The target is the phosphocarrier protein HPr from Lachnospiraceae.

Target sequence: MVEGVARISNPTGLHARSASQFTHFTNKFKCKIHLVQDDVISNAKSILNVLVLGLEQGMDVTVRVDGPNEKNVLKEVINYIETLED

Starting nanobody, numbered sequentially along its chain: QVQLVESGGGLVQAGGSLRLSCAASGSISSVNFMGWYRQAPGKQRELVAAIDSSGNPLYADSVKGRFTISRDNAKNTVYLQMNSLKPGDTAVYYCNLRIRYGLRSRSYWGQGTQVTVSS

Computed backbone of the complex, before any changes:
């Protein structure tokens, strides 16, 4: 299990379309992937669980990855989040 | 200092309906989402439905078309209309609020209300 912090930089954050695109991306990996903010741990492969986090521009979120190739998967997920464009 | 008051649970026959409500009070600054989770014995708590501050609803696939979530922003109250109930909907239902404090959010939970659907 590995963790890293990603910062939301796009104006609309992880809402609606970007959340759907994000979960399609995360579902490519065999790893368990969670988004953690404060004391809430959410399944990053579930669009509902991503949406209810309310992740907006400027927020930090911890990415938690557990499984095959987890270090590389963590880097890919963090990069995806930090390079989101609207 | 957020308080949640839940009501509307109970015993109902399969095919029947129930309406849950949850009123929030206290020091509320900004509510991102209001919603309902449920937990059946031996299972993890799962999101059933949520509604954002603009009134846009989200539903789990298992309840879509049967449940309707709505909110009254003036009363900080969320409702869950549950129609066509099935025995598999039997669970303790929990009200949830996610409130934003700057760049952080917190969840607040109700005490839960039992919904039992008999065949």
């Amino acid at each position: 299990m590995v963790e890293g912090v990603a910062r939301i930089s796009n104006p609309t954050g992880l809402h609606a379309r970007s959340a759907s695109q994000f979960t399609h991306f995360t579902n490519k990996f065999k790893c368990k992937i969670h988004l953690v903010q404060d004391d809430v741990i959410s399944n990053a492969k579930s669009i509902l669980n991503v949406l209810v986090l309310g992740l907006e521009q400027g927020m930090d979120v911890t990415v938690r990855v557990d499984g095959p190739n987890e270090k590389n998967v963590l880097k890919e997920v963090i990069n995806y989040i930090e390079t989101l464009e609207d | 200092q957020v308080q949640l008051v839940e009501s509307g649970g109970g015993l109902v026959q399969a095919g029947g309906s129930l309406r849950l409500s949850c009123a929030a009070s206290g020091s509320i600054s900004s509510v991102n989402f209001m919603g309902w989770y449920r937990q059946a014995p031996g299972k993890q708590r799962e999101l059933v439905a949520a509604i954002d501050s603009s009134g846009n609803p989200l539903y789990a696939d298992s309840v879509k078309g049967r449940f309707t979530i709505s909110r009254d922003n003036a009363k900080n109250t969320v409702y869950l209309q549950m129609n066509s109930l099935k025995p598999g909907d039997t669970a303790v239902y929990y009200c949830n609020l996610r409130i934003r404090y700057g760049l952080r959010s917190r969840s607040y939970w109700g005490q839960g209300t039992q919904v039992t659907v008999s065949s």

All structures and outcomes here are computed predictions, and none has been confirmed by experiment.

## Variant 1: position 59

Is Tyr59 to Phe an upgrade over the starting nanobody?

Prediction: No, it is a sideways move. This CDR2 residue only grazes the target's Leu48, with or without its hydroxyl group. The starting nanobody remains the reference, the best design so far and the one on which each new mutation is made.

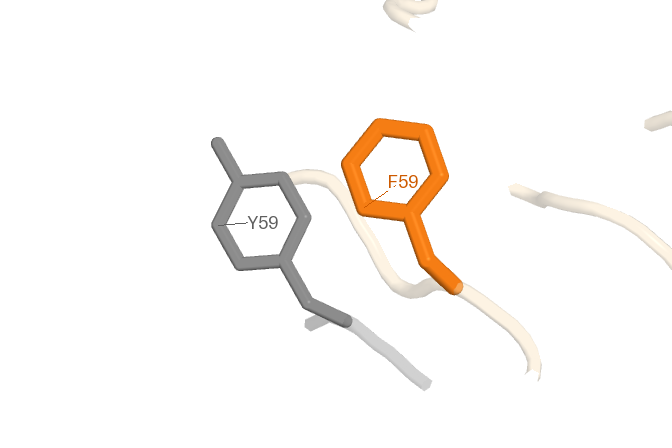
Tyr59 to Phe, with the old side chain gray and the new one orange; target residues, blue in close-ups, are too distant to appear here. Throughout, dashed lines are the polar contacts of just the one model drawn; the text follows the consensus of the predictions, so the two can differ.

## Variant 2: position 102

What consequence does Gly102 to Tyr have for binding to HPr?

Prediction: Essentially none, and the reference stays. Gly102 in CDR3 brushes the target's Met59, while tyrosine finds no lasting contact. The backbone of the binder's Ser107 gains a hydrogen bond to the target's Asp38, without evident benefit.

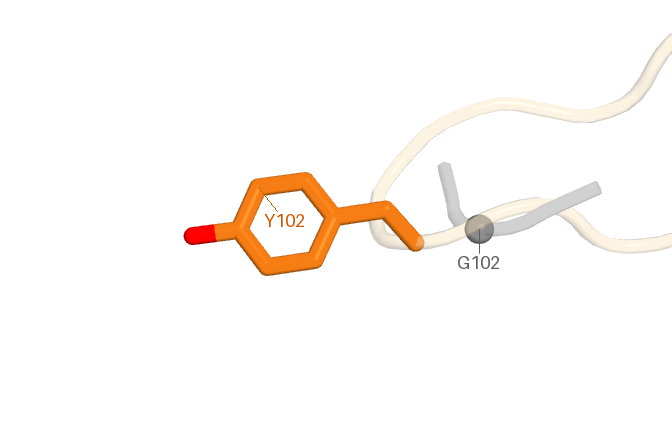
Gly102 to Tyr, with no target residue near enough to be shown.

## Variant 3: position 58

True or false: Leu58 to Val makes the nanobody a weaker binder.

Prediction: True, it is expected to bind more weakly, so leucine stays. Leu58 in CDR2 rests against the target's helical residues Leu48 and Leu51, whereas the valine variant cannot be placed reliably on HPr. Valine is also hydrophobic but is shorter and branches nearer the backbone, so it may fit this patch less well.

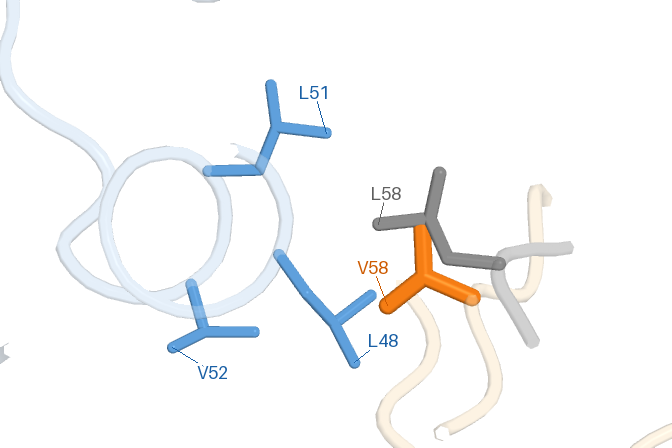
Leu58 to Val, beside the target's Leu48, Leu51 and Val52.

## Variant 4: position 31

Would dropping Val31 to Ala from the panel mean missing a better binder?

Prediction: No, modelled binding is about the same, and the reference is unchanged. Neither residue at this CDR1 position keeps in contact with HPr. The backbone hydrogen bond from the binder's Ser107 to the target's Asp38 appears here too, again with no clear advantage.

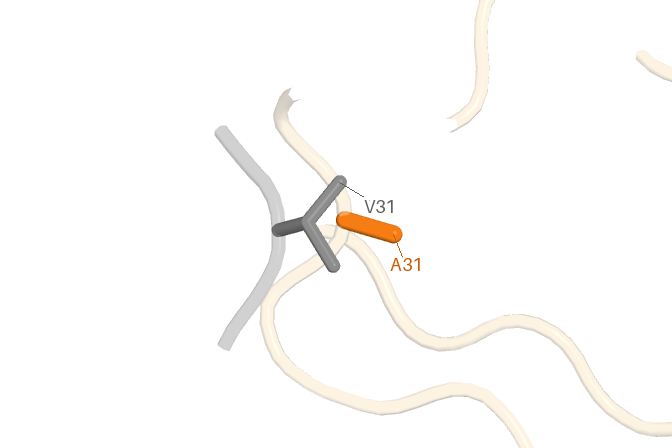
Val31 to Ala, with no target residue close enough to draw.

## Variant 5: position 107

Is the Ser107 to Asn variant predicted to bind HPr more strongly?

Prediction: Yes, it is, and it becomes the reference. Ser107 in CDR3 scarcely reaches the target's Val40. Asparagine packs against that valine, hydrogen bonds to the target's Asp38 and Asp39, and also bonds to Asp38 through its own backbone. Its amide extends farther than a serine hydroxyl and is a good hydrogen bond donor, which probably suits this acidic loop.

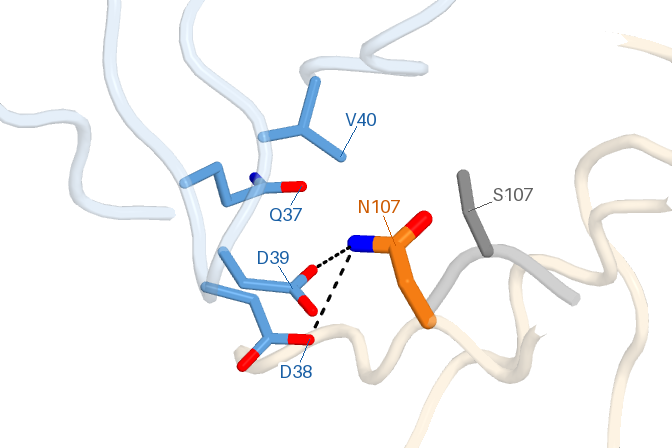
Ser107 to Asn, with the target's Gln37, Asp38, Asp39 and Val40.

## Variant 6: position 59

Does Tyr59 to Ala weaken binding?

Prediction: No, computed binding looks unaffected, and the reference keeps tyrosine. Alanine has the same marginal contact with the target's Leu48. Since the whole ring can go with little effect, this side chain seems to contribute little to the interface.

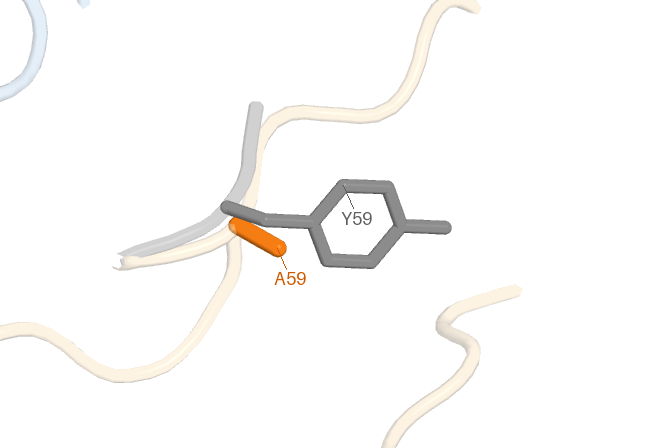
Tyr59 to Ala, with no target residue within drawing distance.

## Variant 7: position 33

Is Phe33 to Tyr an upgrade over the reference?

Prediction: No, it is a sideways move and is not carried forward. In this reference, Phe33 in CDR1 lies against the target's Val52, while tyrosine touches both Leu51 and Val52. The shared aromatic ring probably does much the same job in either case.

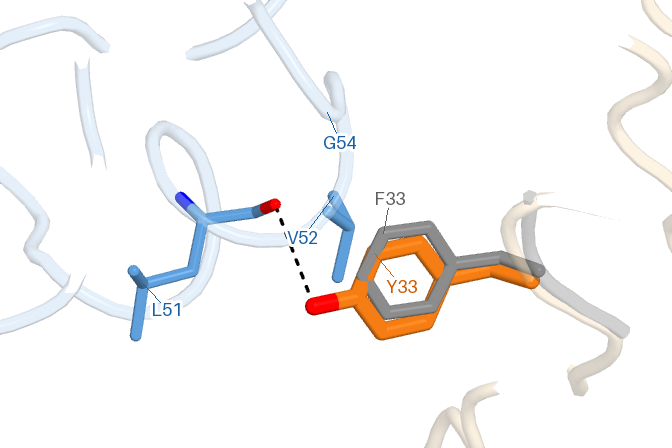
Phe33 to Tyr, near the target's Leu51, Val52 and Gly54.

## Variant 8: position 100

What consequence does Arg100 to Met have for binding?

Prediction: Modelled binding becomes much weaker, so arginine stays. Arg100 in CDR3 packs against the target's Glu56 and Met59 and forms a salt bridge with Glu56. With methionine, no dependable arrangement of the complex emerges. Methionine offers a long, flexible chain but no charge, which suggests that packing alone cannot replace the salt bridge.

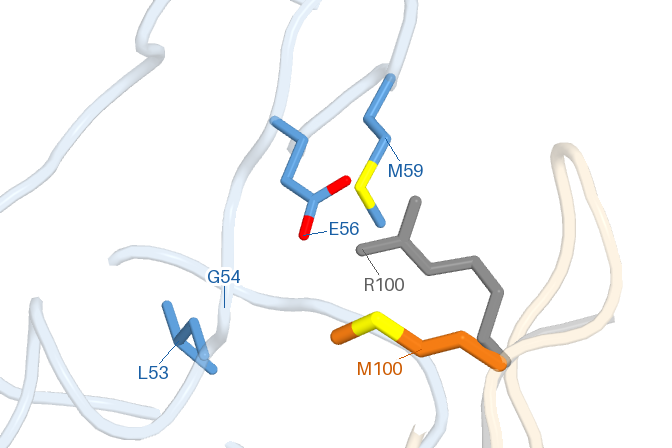
Arg100 to Met, laid onto the reference's pose, with the target's Leu53, Gly54, Glu56 and Met59.

## Variant 9: position 100

True or false: Arg100 to Gln makes the nanobody a weaker binder.

Prediction: True, it is expected to be far weaker, and the reference stands. Glutamine can donate hydrogen bonds, but it is shorter than arginine and cannot form a salt bridge with the target's Glu56. This variant's placement on HPr is also uncertain. Taken with methionine, the result points to a need for arginine's charge, perhaps along with its reach.

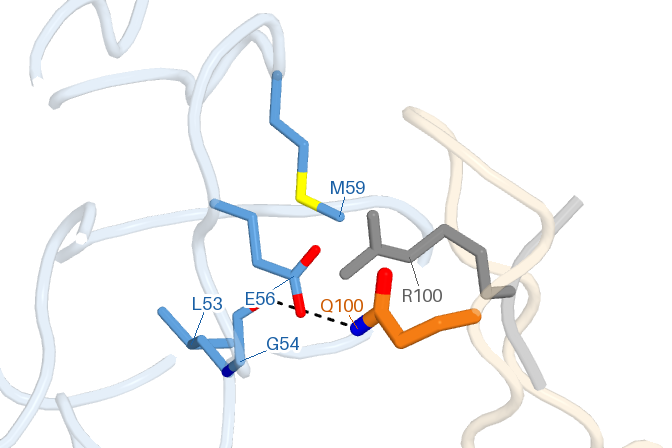
Arg100 to Gln, with the target's Leu53, Gly54, Glu56 and Met59.

## Variant 10: position 98

Would leaving Arg98 to Leu off the panel mean missing a better binder?

Prediction: No, computed binding declines sharply, and arginine is kept. Arg98 in CDR3 leans on the target's Leu53, and in the starting complex it also hydrogen bonds to the backbone of Val52 and Leu53. The leucine variant has no trustworthy binding pose. Despite the hydrophobic neighbour, the position may require a long side chain with a polar tip.

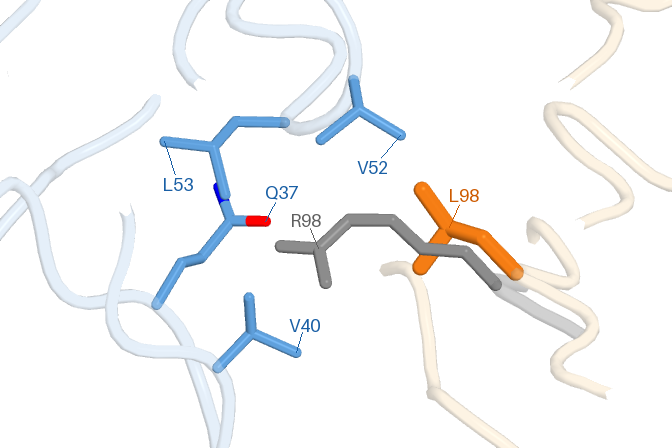
Arg98 to Leu, overlaid on the reference's pose, with the target's Gln37, Val40, Val52 and Leu53.

## Variant 11: position 106

Is the Arg106 to Asn variant predicted to bind more strongly?

Prediction: No, it appears to bind more weakly and is set aside. In this reference, Arg106 in CDR3 forms a salt bridge with the target's Asp38. Losing a positive charge beside the acidic loop is a plausible cause, although the variant's pose is too uncertain to show what asparagine does instead.

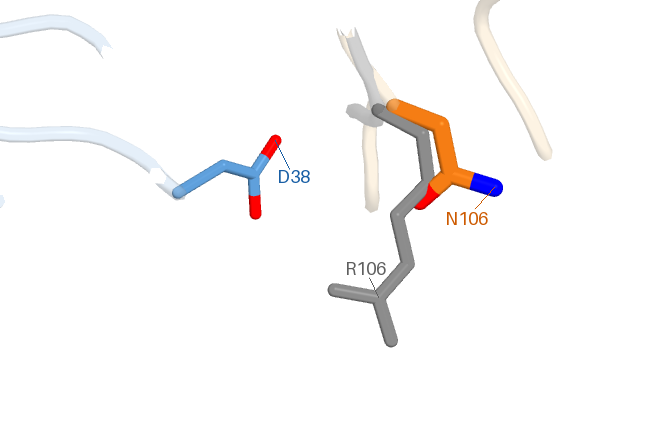
Arg106 to Asn, beside the target's Asp38.

## Variant 12: position 103

Does Leu103 to Ala weaken binding?

Prediction: No, it greatly strengthens modelled binding, and Ala103 joins Asn107 in the new reference. Leu103 in CDR3 rests on the target's Gly58, whereas alanine makes a backbone-to-backbone hydrogen bond with Asp60 in the same target strand. The smaller side chain may let the loop approach closely enough for the main chains to pair.

Other contacts shift too. The binder's Phe33 now packs against the target's Gly54, and its Ser105 against the target's Gln37. The binder's Arg100 gains a hydrogen bond to the backbone of the target's Gln57, while losing its packing against Glu56.

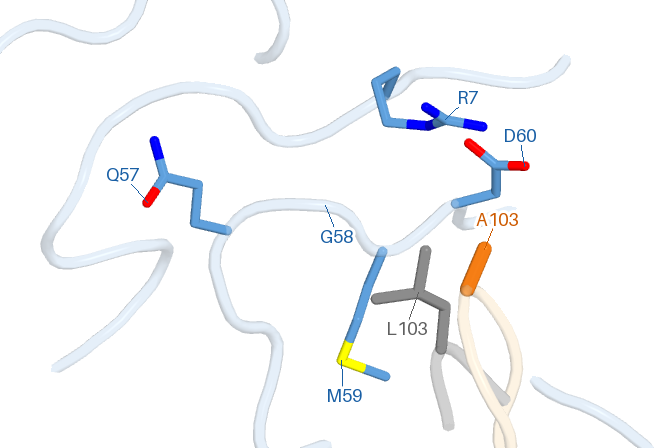
Leu103 to Ala, with the target's Arg7, Gln57, Gly58, Met59 and Asp60.

## Variant 13: position 33

Is Phe33 to Tyr an upgrade now that the reference carries Ala103?

Prediction: No, it is again a sideways move, and phenylalanine stays. Phe33 covers the target's Leu51, Val52 and Gly54. Tyrosine keeps the Val52 and Gly54 contacts but trades packing against Leu51 for a hydrogen bond to its backbone, apparently an even exchange.

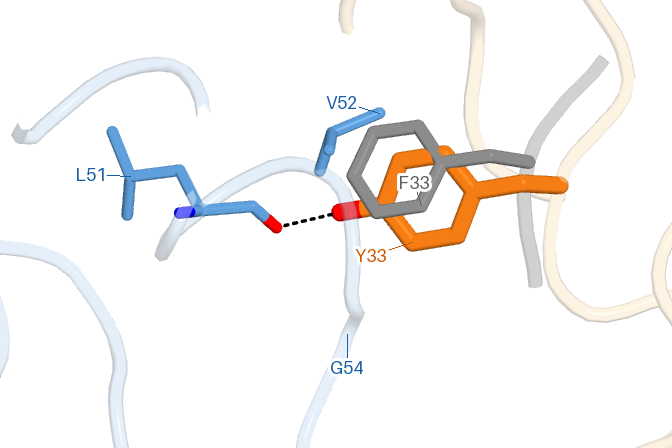
Phe33 to Tyr, alongside the target's Leu51, Val52 and Gly54.

## Variant 14: position 102

What consequence does Gly102 to Ala have for binding?

Prediction: Computed binding becomes weaker, so glycine is retained. Gly102 only skims the target's Met59 and alanine has no persistent contact, so the contacts do not explain the loss. The much larger tyrosine is tolerated here in the starting nanobody, so any preference for glycine may depend on the mutations adopted since.

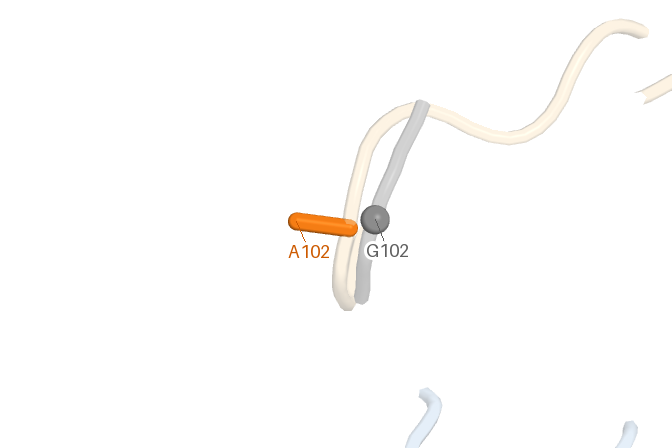
Gly102 to Ala, with no target residue near enough to appear.

## Variant 15: position 58

True or false: Leu58 to Ile makes the nanobody a weaker binder.

Prediction: True, expected binding is weaker, and leucine stays. Both side chains touch the target's Leu48, Leu51 and Val52, so no missing contact accounts for the difference. Isoleucine, like valine, branches next to the backbone, which suggests that leucine's shape matters as well as its hydrophobicity.

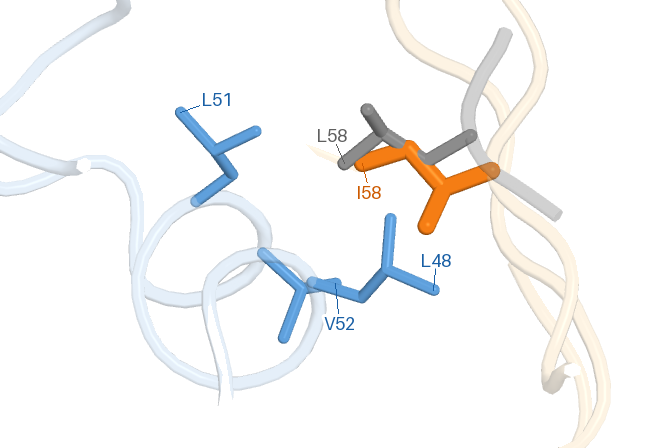
Leu58 to Ile, with the target's Leu48, Leu51 and Val52.

## Variant 16: position 107

Would dropping Asn107 to Glu from the panel mean missing a better binder?

Prediction: No, modelled binding falls steeply, and asparagine is kept. In this reference, Asn107 hydrogen bonds to the target's Asp39 and Gln37 backbone, and through its own backbone to Asp38. Glutamate keeps only the packing against the target's Val40. Its charged side chain cannot donate hydrogen bonds and is probably repelled by the aspartates. The binder's Phe33, Leu58 and Ser105 also lose their packing against the target's Gly54, Val52 and Gln37, respectively.

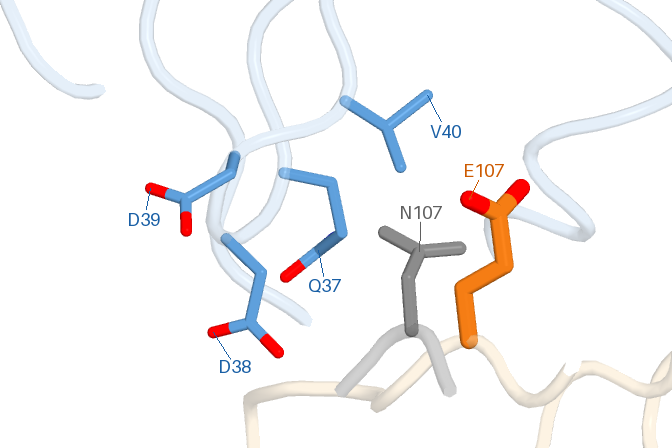
Asn107 to Glu, with the target's Gln37, Asp38, Asp39 and Val40.

## Variant 17: position 33

Is the Phe33 to Val variant predicted to bind more strongly?

Prediction: No, it appears to bind far more weakly, leaving the reference in place. The phenylalanine ring spans the target's Leu51, Val52 and Gly54, and with valine the complex has no convincing geometry. Since tyrosine is tolerated, the likely requirement is a broad aromatic surface, which valine cannot supply.

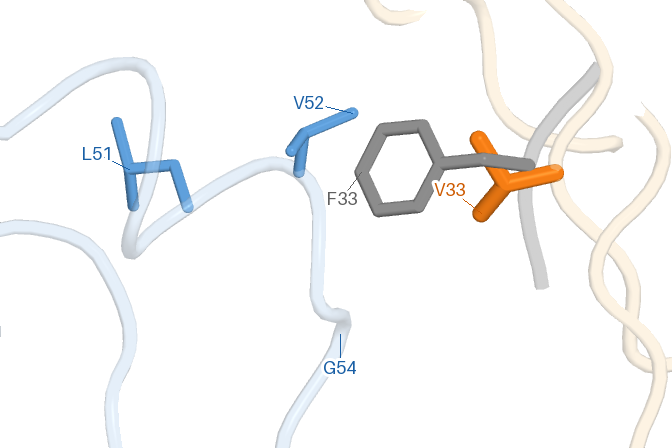
Phe33 to Val, laid onto the reference's pose, with the target's Leu51, Val52 and Gly54.

## Variant 18: position 98

Does Arg98 to Tyr weaken binding?

Prediction: Yes, the computed loss is large, and arginine stays. Here Arg98 hydrogen bonds to the target's Gln37 and Val52 backbone while lying against Leu53. The tyrosine variant cannot be positioned with confidence. Neither its rigid ring nor leucine's short hydrocarbon chain seems able to replace arginine's flexible reach and hydrogen-bonding tip.

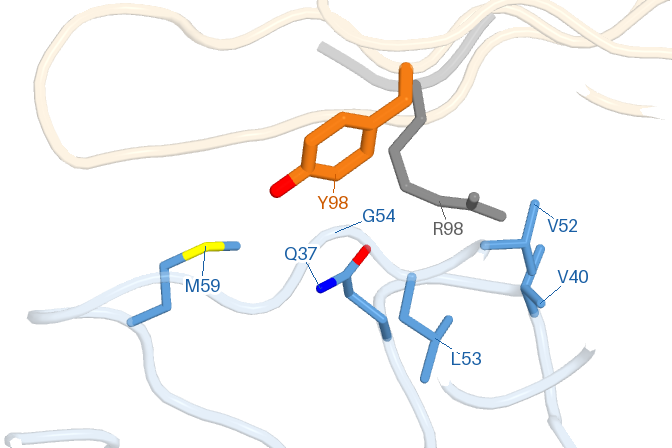
Arg98 to Tyr, overlaid on the reference's pose, with the target's Gln37, Val40, Val52, Leu53, Gly54 and Met59.

## Variant 19: position 32

Is Asn32 to Leu an upgrade over the reference?

Prediction: Yes, it is an upgrade in modelled binding and becomes the reference. Asn32 in CDR1 hydrogen bonds to the backbone of the target's Gly54, whereas leucine packs against the target's Glu56. The binder's Ser105 also switches from packing against the target's Gln37 to hydrogen bonding with it. Leucine may cover the nonpolar stem of the glutamate, and these gains seem to outweigh the lost bond.

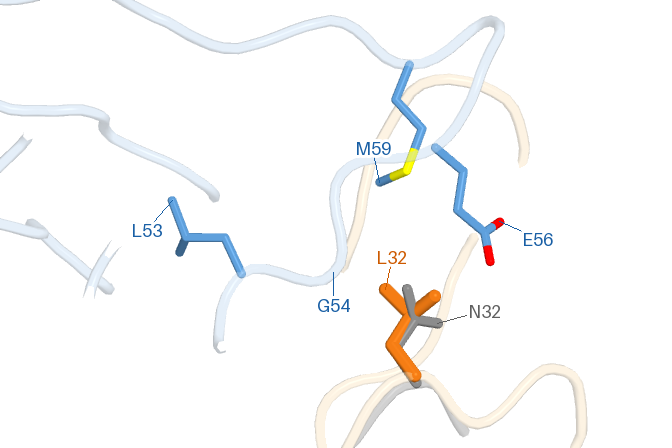
Asn32 to Leu, with the target's Leu53, Gly54, Glu56 and Met59.

## The best design

The best design combines Ser107 to Asn, Leu103 to Ala and Asn32 to Leu. It is predicted to bind far better than the starting nanobody, and its interface is modelled with confidence.

Final sequence: QVQLVESGGGLVQAGGSLRLSCAASGSISSVLFMGWYRQAPGKQRELVAAIDSSGNPLYADSVKGRFTISRDNAKNTVYLQMNSLKPGDTAVYYCNLRIRYGARSRNYWGQGTQVTVSS

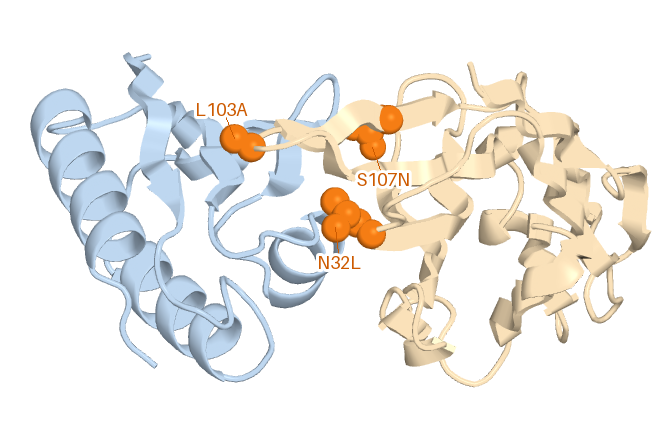
The final complex, with HPr pale blue, the nanobody pale orange and the side chains that differ from the start as orange spheres.

## What HPr wants from a binder

Over the target's helical patch of Leu48, Leu51 and Val52, the predictions favor well-fitted hydrophobic side chains: an aromatic ring at binder position 33 and leucine at 58, with the framework's Leu47 alongside. They favor arginine at 98 to reach the target's Val52 backbone and Leu53. At the target's Glu56, they favor a salt bridge from arginine at 100 and packing from leucine at 32.

Along CDR3, they favor a small residue at 103, where alanine pairs its backbone with the target's Asp60, and a neutral hydrogen bond donor, asparagine, at 107 beside the target's Asp38 and Asp39. The binder's Ser105 and Trp109 also contact this region, at Gln37 and at Asp39 and Val40, though no variant tests them. The binder's Gly102 and Arg106 are worth keeping even though neither has a steady contact in the final complex, while positions 31 and 59 tolerate the mutations tried.

The predictions argue against replacing the arginines at 98 and 100, removing the ring at 33, using valine or isoleucine at 58, or placing a negative charge at 107 beside the target's acidic loop.